The target was a carrier domain-containing protein from Actinomycetes: MNTVEELCTLISSKITWGRGEEPQQLSPDTPLLEQGLLDSLSIMQIVAALDAQAGIVLPDTEIVAANFRSPQALWGVVENIRAGAAL

The starting design was a 94-residue minibinder: SEEEIKELEKEFKEEFLNNYASVKDKFKKAGIDLMRVVRGLDHLDKDFDSKGLAVIYLALKNGKDKDELEDVLKEYFPDEEDEIEETVEILKSQ

The site centered on a hydrophobic patch formed by target L33, L41, I43, M44, V47, I63 and their neighbors, bordered by polar K14, T16, D39, S40, Q45 and D60. Four binder helices contributed contacts. All structures were modeled, so every effect on binding described here is a prediction rather than a measurement.

## Step 1: K13→Q and D49→A

The starting design served as the first template, the running best on which replacements were made. Binder K13 hydrogen-bonded to the target L38 backbone and, through its own backbone, to target S40, while binder D49 grazed target L41. Replacing both was predicted to be tolerated, with no real gain, so the template stayed. Glutamine kept both bonds and alanine remained peripheral, suggesting that neither charge mattered much.

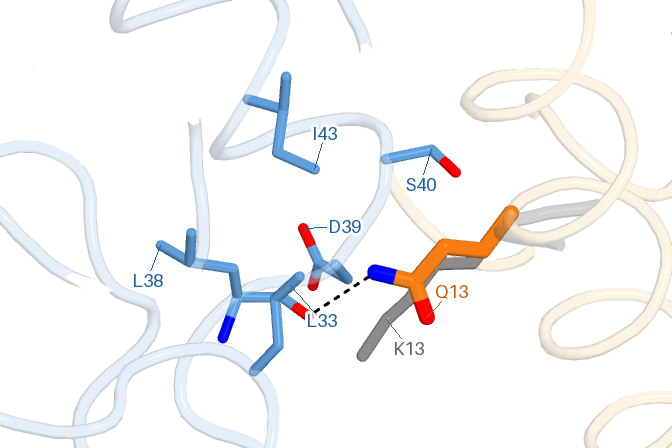
Binder K13→Q is shown with the old side chain gray, the new one orange, and target L38, D39 and S40 among the blue residues. The close-ups each come from a single predicted structure, whose polar contacts are dashed; the discussion ignores those that don't recur across predictions.

## Step 2: L17→I and K24→R

In binder helix 1, L17 lay against target L33, I43, V64 and A65; in helix 2, K24 formed a salt bridge with target D60. The variant was predicted to bind worse. Arginine preserved the bridge, while isoleucine traded target L33 for I63. Branching nearer the backbone may have suited this patch less well, although arginine could share the blame.

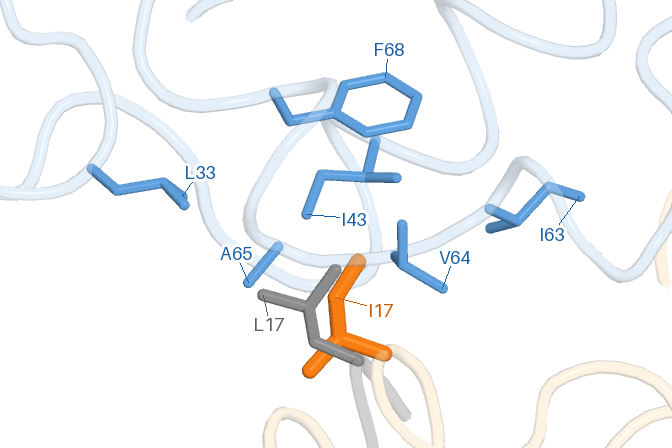
Binder L17→I is shown with target L33, I43, I63 and V64.

## Step 3: L17→W and K46→V

Tryptophan replaced binder L17 on the hydrophobic patch, and valine replaced K46, which rested on target T16 from helix 4. The predicted effect was strongly negative. No reliable pose emerged, leaving no contacts to interpret, though the indole may have been too large for the leucine's place.

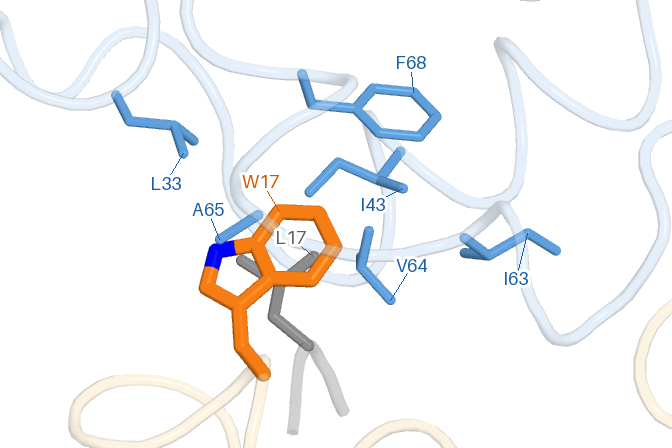
Binder L17→W appears among target L33, I43, I63 and F68.

## Step 4: K24→Y and D47→Q

Binder K24 paired with target D60, whereas D47, in binder helix 4, only brushed target T16. These replacements were predicted to be damaging. Glutamine settled against target T16 and binder D45 gained a salt bridge to target R19, but tyrosine found no lasting partner. Losing the charge pair at target D60 probably outweighed those gains.

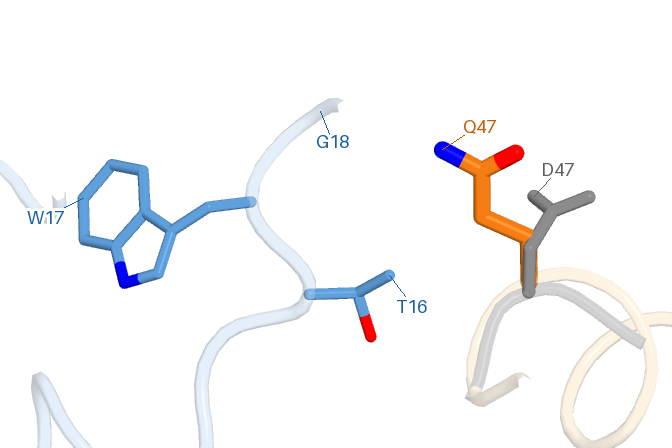
Binder D47→Q is shown beside target T16, W17 and G18.

## Step 5: K13→Q and F16→V

Both replacements fell in binder helix 1, where K13 bonded to target L38 and S40, and F16 pressed against target S40, I43, M44 and I63. The pair was predicted to be advantageous and became the template. Glutamine kept the bonds and reached target I43, while valine only skimmed the ring's former partners. Binder Y20 gained contact with target M44, and binder A21 with target D60. Since K13→Q had brought no gain in step 1, the smaller residue at 16 may have let helix 2 seat better, though it was never tested alone.

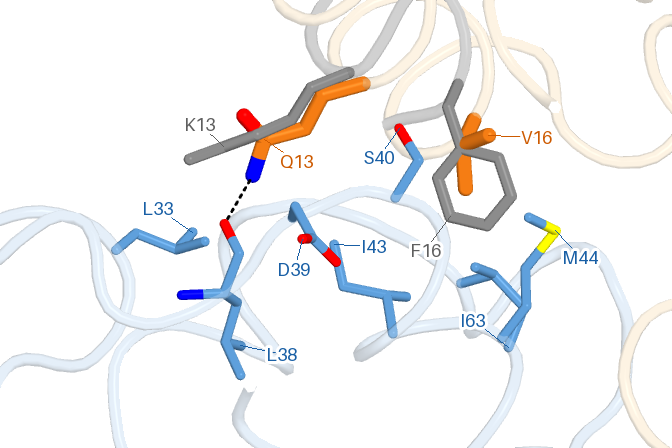
Binder K13→Q and F16→V appear with target L38, S40, I43, M44 and I63.

## Step 6: A21→Y and K24→N

Binder A21 and K24 both met target D60, one by packing and the other by charge. The resulting design was predicted to bind worse. Tyrosine bonded to the target D60 backbone and leaned on I63, but asparagine merely grazed target M44. The pose shifted, costing binder F12 its packing and Q13 its bond to target L38. Added bulk, the missing salt bridge, or both could have moved it.

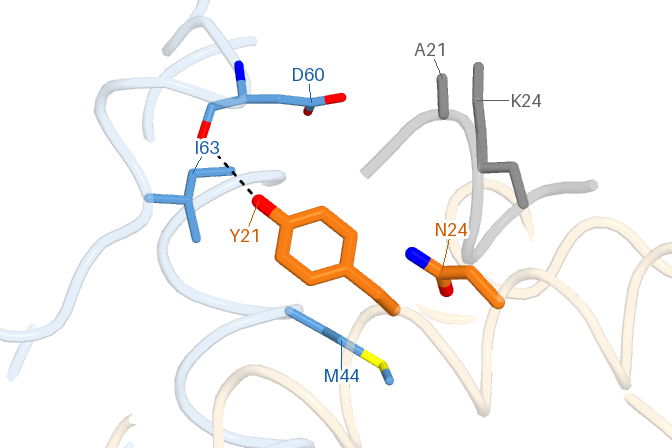
Binder A21→Y and K24→N appear with target M44, D60 and I63, the old binder overlaid on the new pose.

## Step 7: L17→P and S50→P

Prolines replaced binder L17, on the hydrophobic patch, and S50, which hydrogen-bonded to target D39 from helix 4. This was predicted to be severely damaging, and the binder could not be placed with confidence. Proline at 17 plausibly both disturbed helix 1 and removed the leucine's packing, though this step could not separate the two positions.

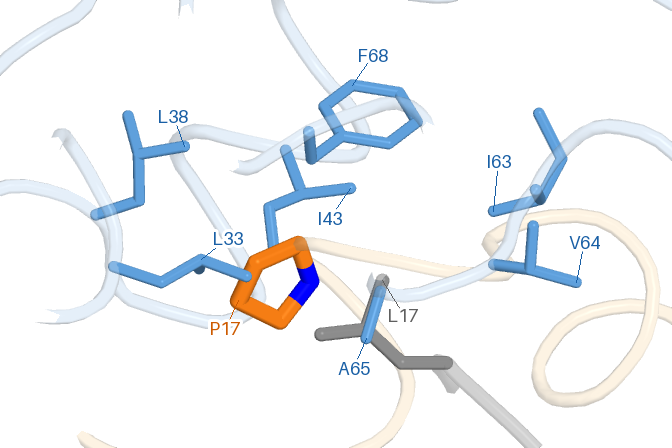
Binder L17→P is overlaid on the earlier pose, near target L33, I43, I63 and V64.

## Step 8: E9→Q and Y20→I

Binder E9, in helix 1, sat near the like-charged target D39, and binder Y20 lay across target M44, D60 and I63. The predicted effect was positive, and both replacements entered the template. Glutamine lightly touched target S40, while isoleucine kept target D60 and I63. Binder L17 also reached target F68, and binder K24 added packing on target D60. Relief of repulsion and a closer fit around the smaller side chain were both plausible causes.

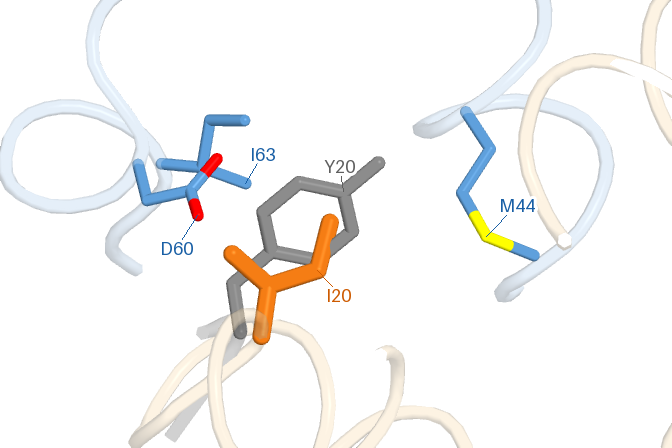
Binder Y20→I is shown with target M44, D60 and I63.

## Step 9: V16→Y and M35→V

Binder V16 skimmed target S40, I43 and I63, while M35, in binder helix 3, covered target M44, V47 and A48. This variant was predicted to bind far worse. Tyrosine met target I43, M44 and I63, but valine made no steady contact, and binder L17 lost target F68. Restoring a ring at 16 may have undone the closer fit, while valine probably lacked methionine's reach.

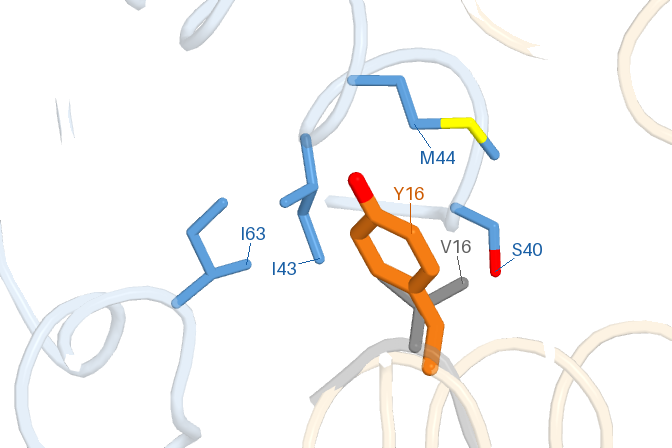
Binder V16→Y appears with target S40, I43, M44 and I63.

## Step 10: Q13→N and K46→D

Binder Q13 bonded to target L38 and S40; binder K46 bonded to the target K14 backbone and rested on T16. Here the predicted effect was negative. Asparagine touched target D39 and bonded further to S40 but lost L38, and aspartate had no stable contact. The shorter amide may have been unable to reach the target L38 backbone, although its effect was not isolated.

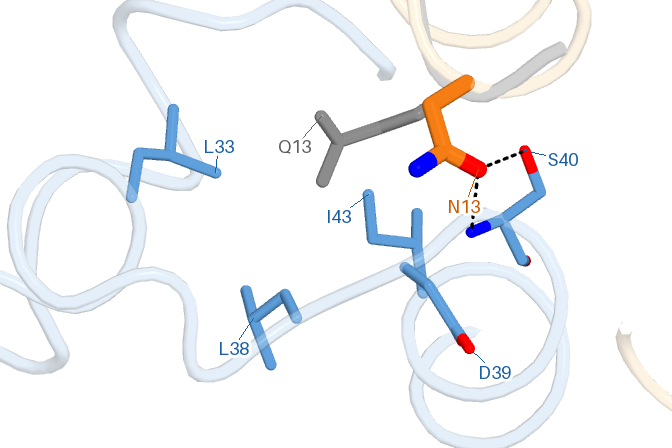
Binder Q13→N is shown beside target L38, D39 and S40.

## Step 11: E3→D and D42→E

Binder E3, early in helix 1, had no steady partner, while D42 in helix 3 formed a salt bridge with target K14. The pair was predicted to be tolerated but was not carried forward. Neither new residue held a target contact, suggesting that this bridge contributed little.

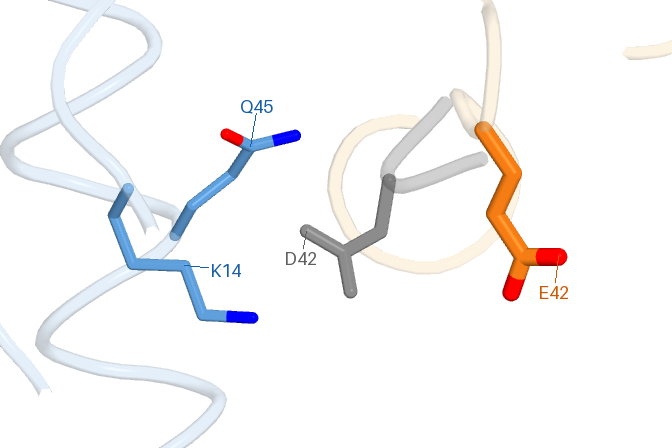
Binder D42→E appears with target K14 and Q45.

## Step 12: I20→E and K46→R

Binder I20 lay against target D60 and I63, and binder K46 against target K14 and T16. Replacing them was predicted to be highly damaging. No dependable pose was found, but an acid at 20 would be expected to repel target D60 and give up nonpolar packing. A cost from arginine could not be excluded.

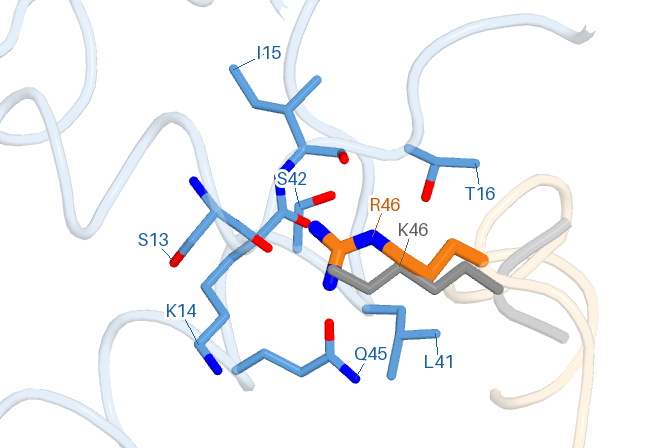
Binder K46→R is overlaid on the earlier pose, near target K14, I15 and T16.

## Step 13: Q13→M and A21→K

These replacements changed binder Q13, bonded to target L38 and S40, and binder A21, tucked against target D60. The design was predicted to bind much worse. Methionine met target L33, I43 and A65, while lysine bonded to the backbone of target D60 and I63. The pose moved, and binder F12 lost target S40 and M44. As in step 6, a larger residue at 21 and loss of the bond to target L38 accompanied the shift, so either may have been responsible.

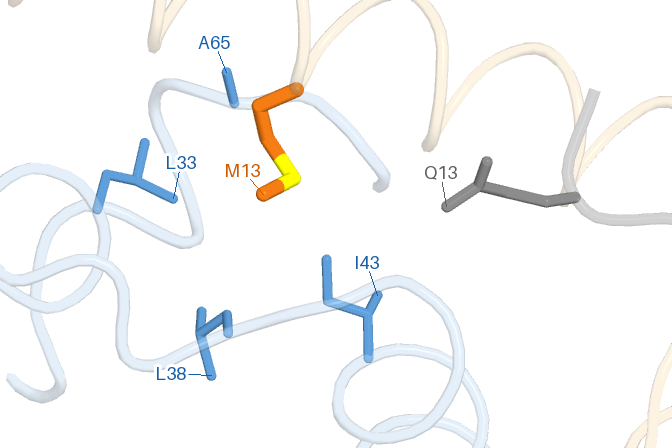
Binder Q13→M appears with target L33, L38, I43 and A65, the old binder overlaid on the new pose.

## Step 14: L41→Y and D47→Q

The binder's L41, in helix 3, grazed the target's L41 and Q45, and binder D47 brushed target T16. The predicted effect was neutral, leaving the template unchanged. Tyrosine packed against target L41 and glutamine against target T16, while the bridge to target K14 disappeared. Tolerance of D47→Q here pointed to K24→Y as the likelier problem in step 4.

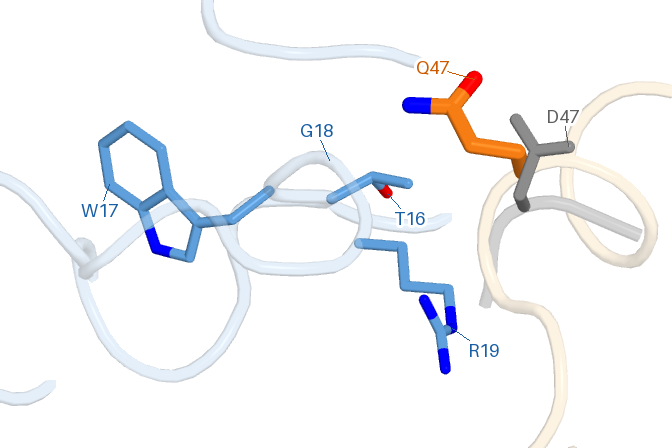
Binder D47→Q is shown with target T16, W17, G18 and R19.

## Step 15: V38→D and S50→V

Binder V38, in helix 3, nestled among target L41, M44 and Q45; binder S50 bonded to target D39 and touched target L41. The predicted effect was sharply negative, with no trustworthy pose. Burying a carboxylate against nonpolar side chains was a likely cause, though valine at 50 may have added to it.

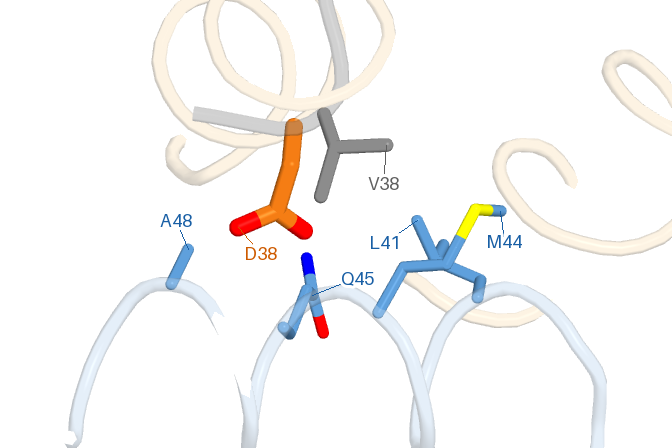
Binder V38→D is overlaid on the earlier pose, near target L41, M44 and Q45.

## Step 16: F12→Y and V38→A

Binder F12, in helix 1, lay on target S40 and M44, with a backbone bond to the serine. Binder V38 met target L41, M44 and Q45. The variant was predicted to bind far worse, and its placement was uncertain. The added hydroxyl may have fitted poorly, or alanine may have left a gap over target M44.

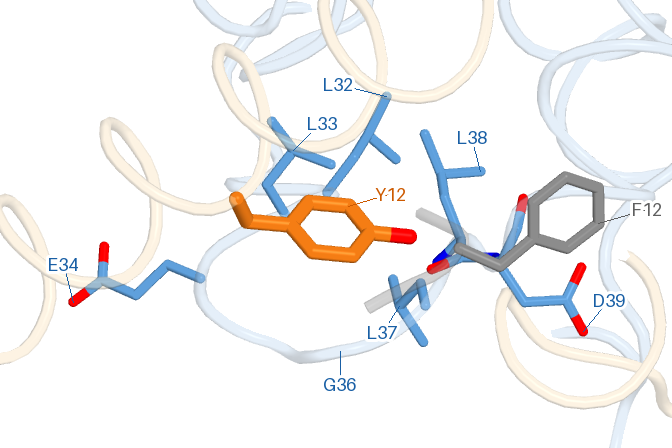
Binder F12→Y is overlaid on the earlier pose, with target L33, L37, L38 and D39.

## Step 17: K46→D and S50→P

In binder helix 4, K46 contacted target K14 and T16, and S50 contacted target D39 and L41. These replacements were predicted to be tolerated, without displacing the template. Aspartate lost the lysine's contacts, while proline packed against both of the serine's partners. The hydrogen bonds from this helix therefore looked dispensable, shifting suspicion toward L17→P in step 7 and Q13→N in step 10.

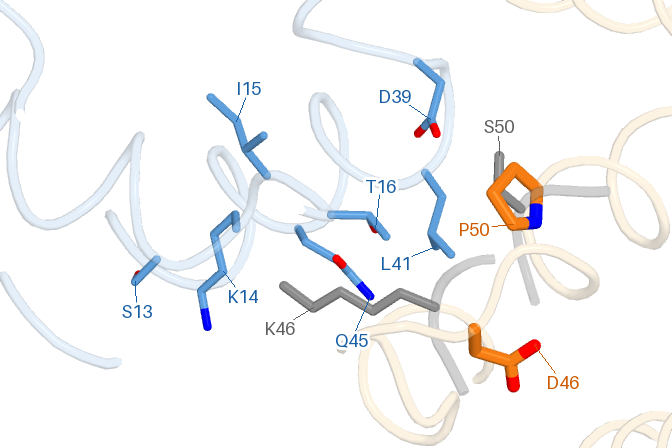
Binder K46→D and S50→P appear with target K14, T16, D39 and L41.

## Step 18: M35→Y and D47→I

Binder M35 covered target M44, V47 and A48, and binder D47 scarcely reached target T16. The design was predicted to bind about as well as the template, which was retained. Tyrosine kept target M44 and V47, and isoleucine rested on target T16. Set beside valine in step 9, this suggested that position 35 needed reach more than methionine itself.

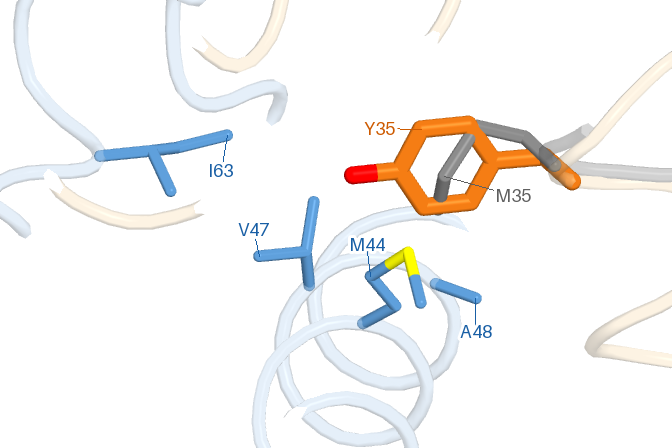
Binder M35→Y is shown with target M44, V47 and A48.

## The final design and what the target favored

The best design came from step 8, carried E9→Q, K13→Q, F16→V and Y20→I, and was predicted to bind far better than the start, with a confidently modeled interface: SEEEIKELQKEFQEEVLNNIASVKDKFKKAGIDLMRVVRGLDHLDKDFDSKGLAVIYLALKNGKDKDELEDVLKEYFPDEEDEIEETVEILKSQ

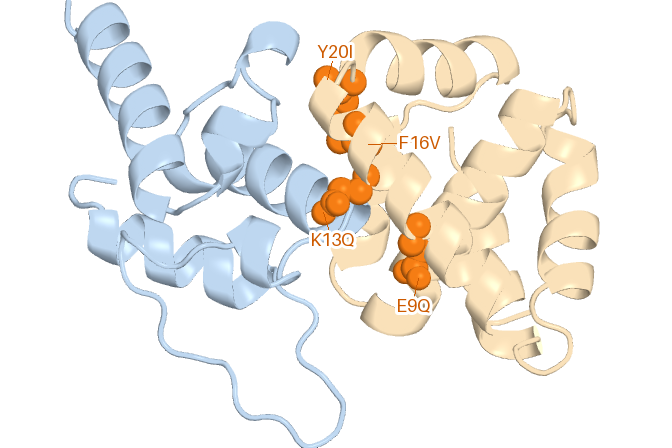
The final complex shows the target in pale blue and the binder in pale orange, with side chains changed from the start as orange spheres.

The predictions favored a closely fitted nonpolar face. Binder L17 covered target L33, I43 and the stretch from I63 to F68, while binder F12, L34, M35 and V38 surrounded target M44. The preferred side chains were leucine at 17, phenylalanine at 12, valine at 38, a long or aromatic residue at 35, and compact aliphatic ones at 16, 20 and 21. Around that face, the models favored a neutral residue at 9 near target D39, a donor at 13 long enough to reach the target L38 backbone, and lysine at 24 opposite target D60. Binder positions 41, 42, 46, 47, 49 and 50 each accepted at least one alternative.

Because replacements came in pairs, these individual preferences remain inferences. With that caution, the predictions argued against acids at binder positions 20 and 38, bulky residues at 16 and 21, proline or tryptophan at 17, and shortening the side chains at 13, 35 or 38.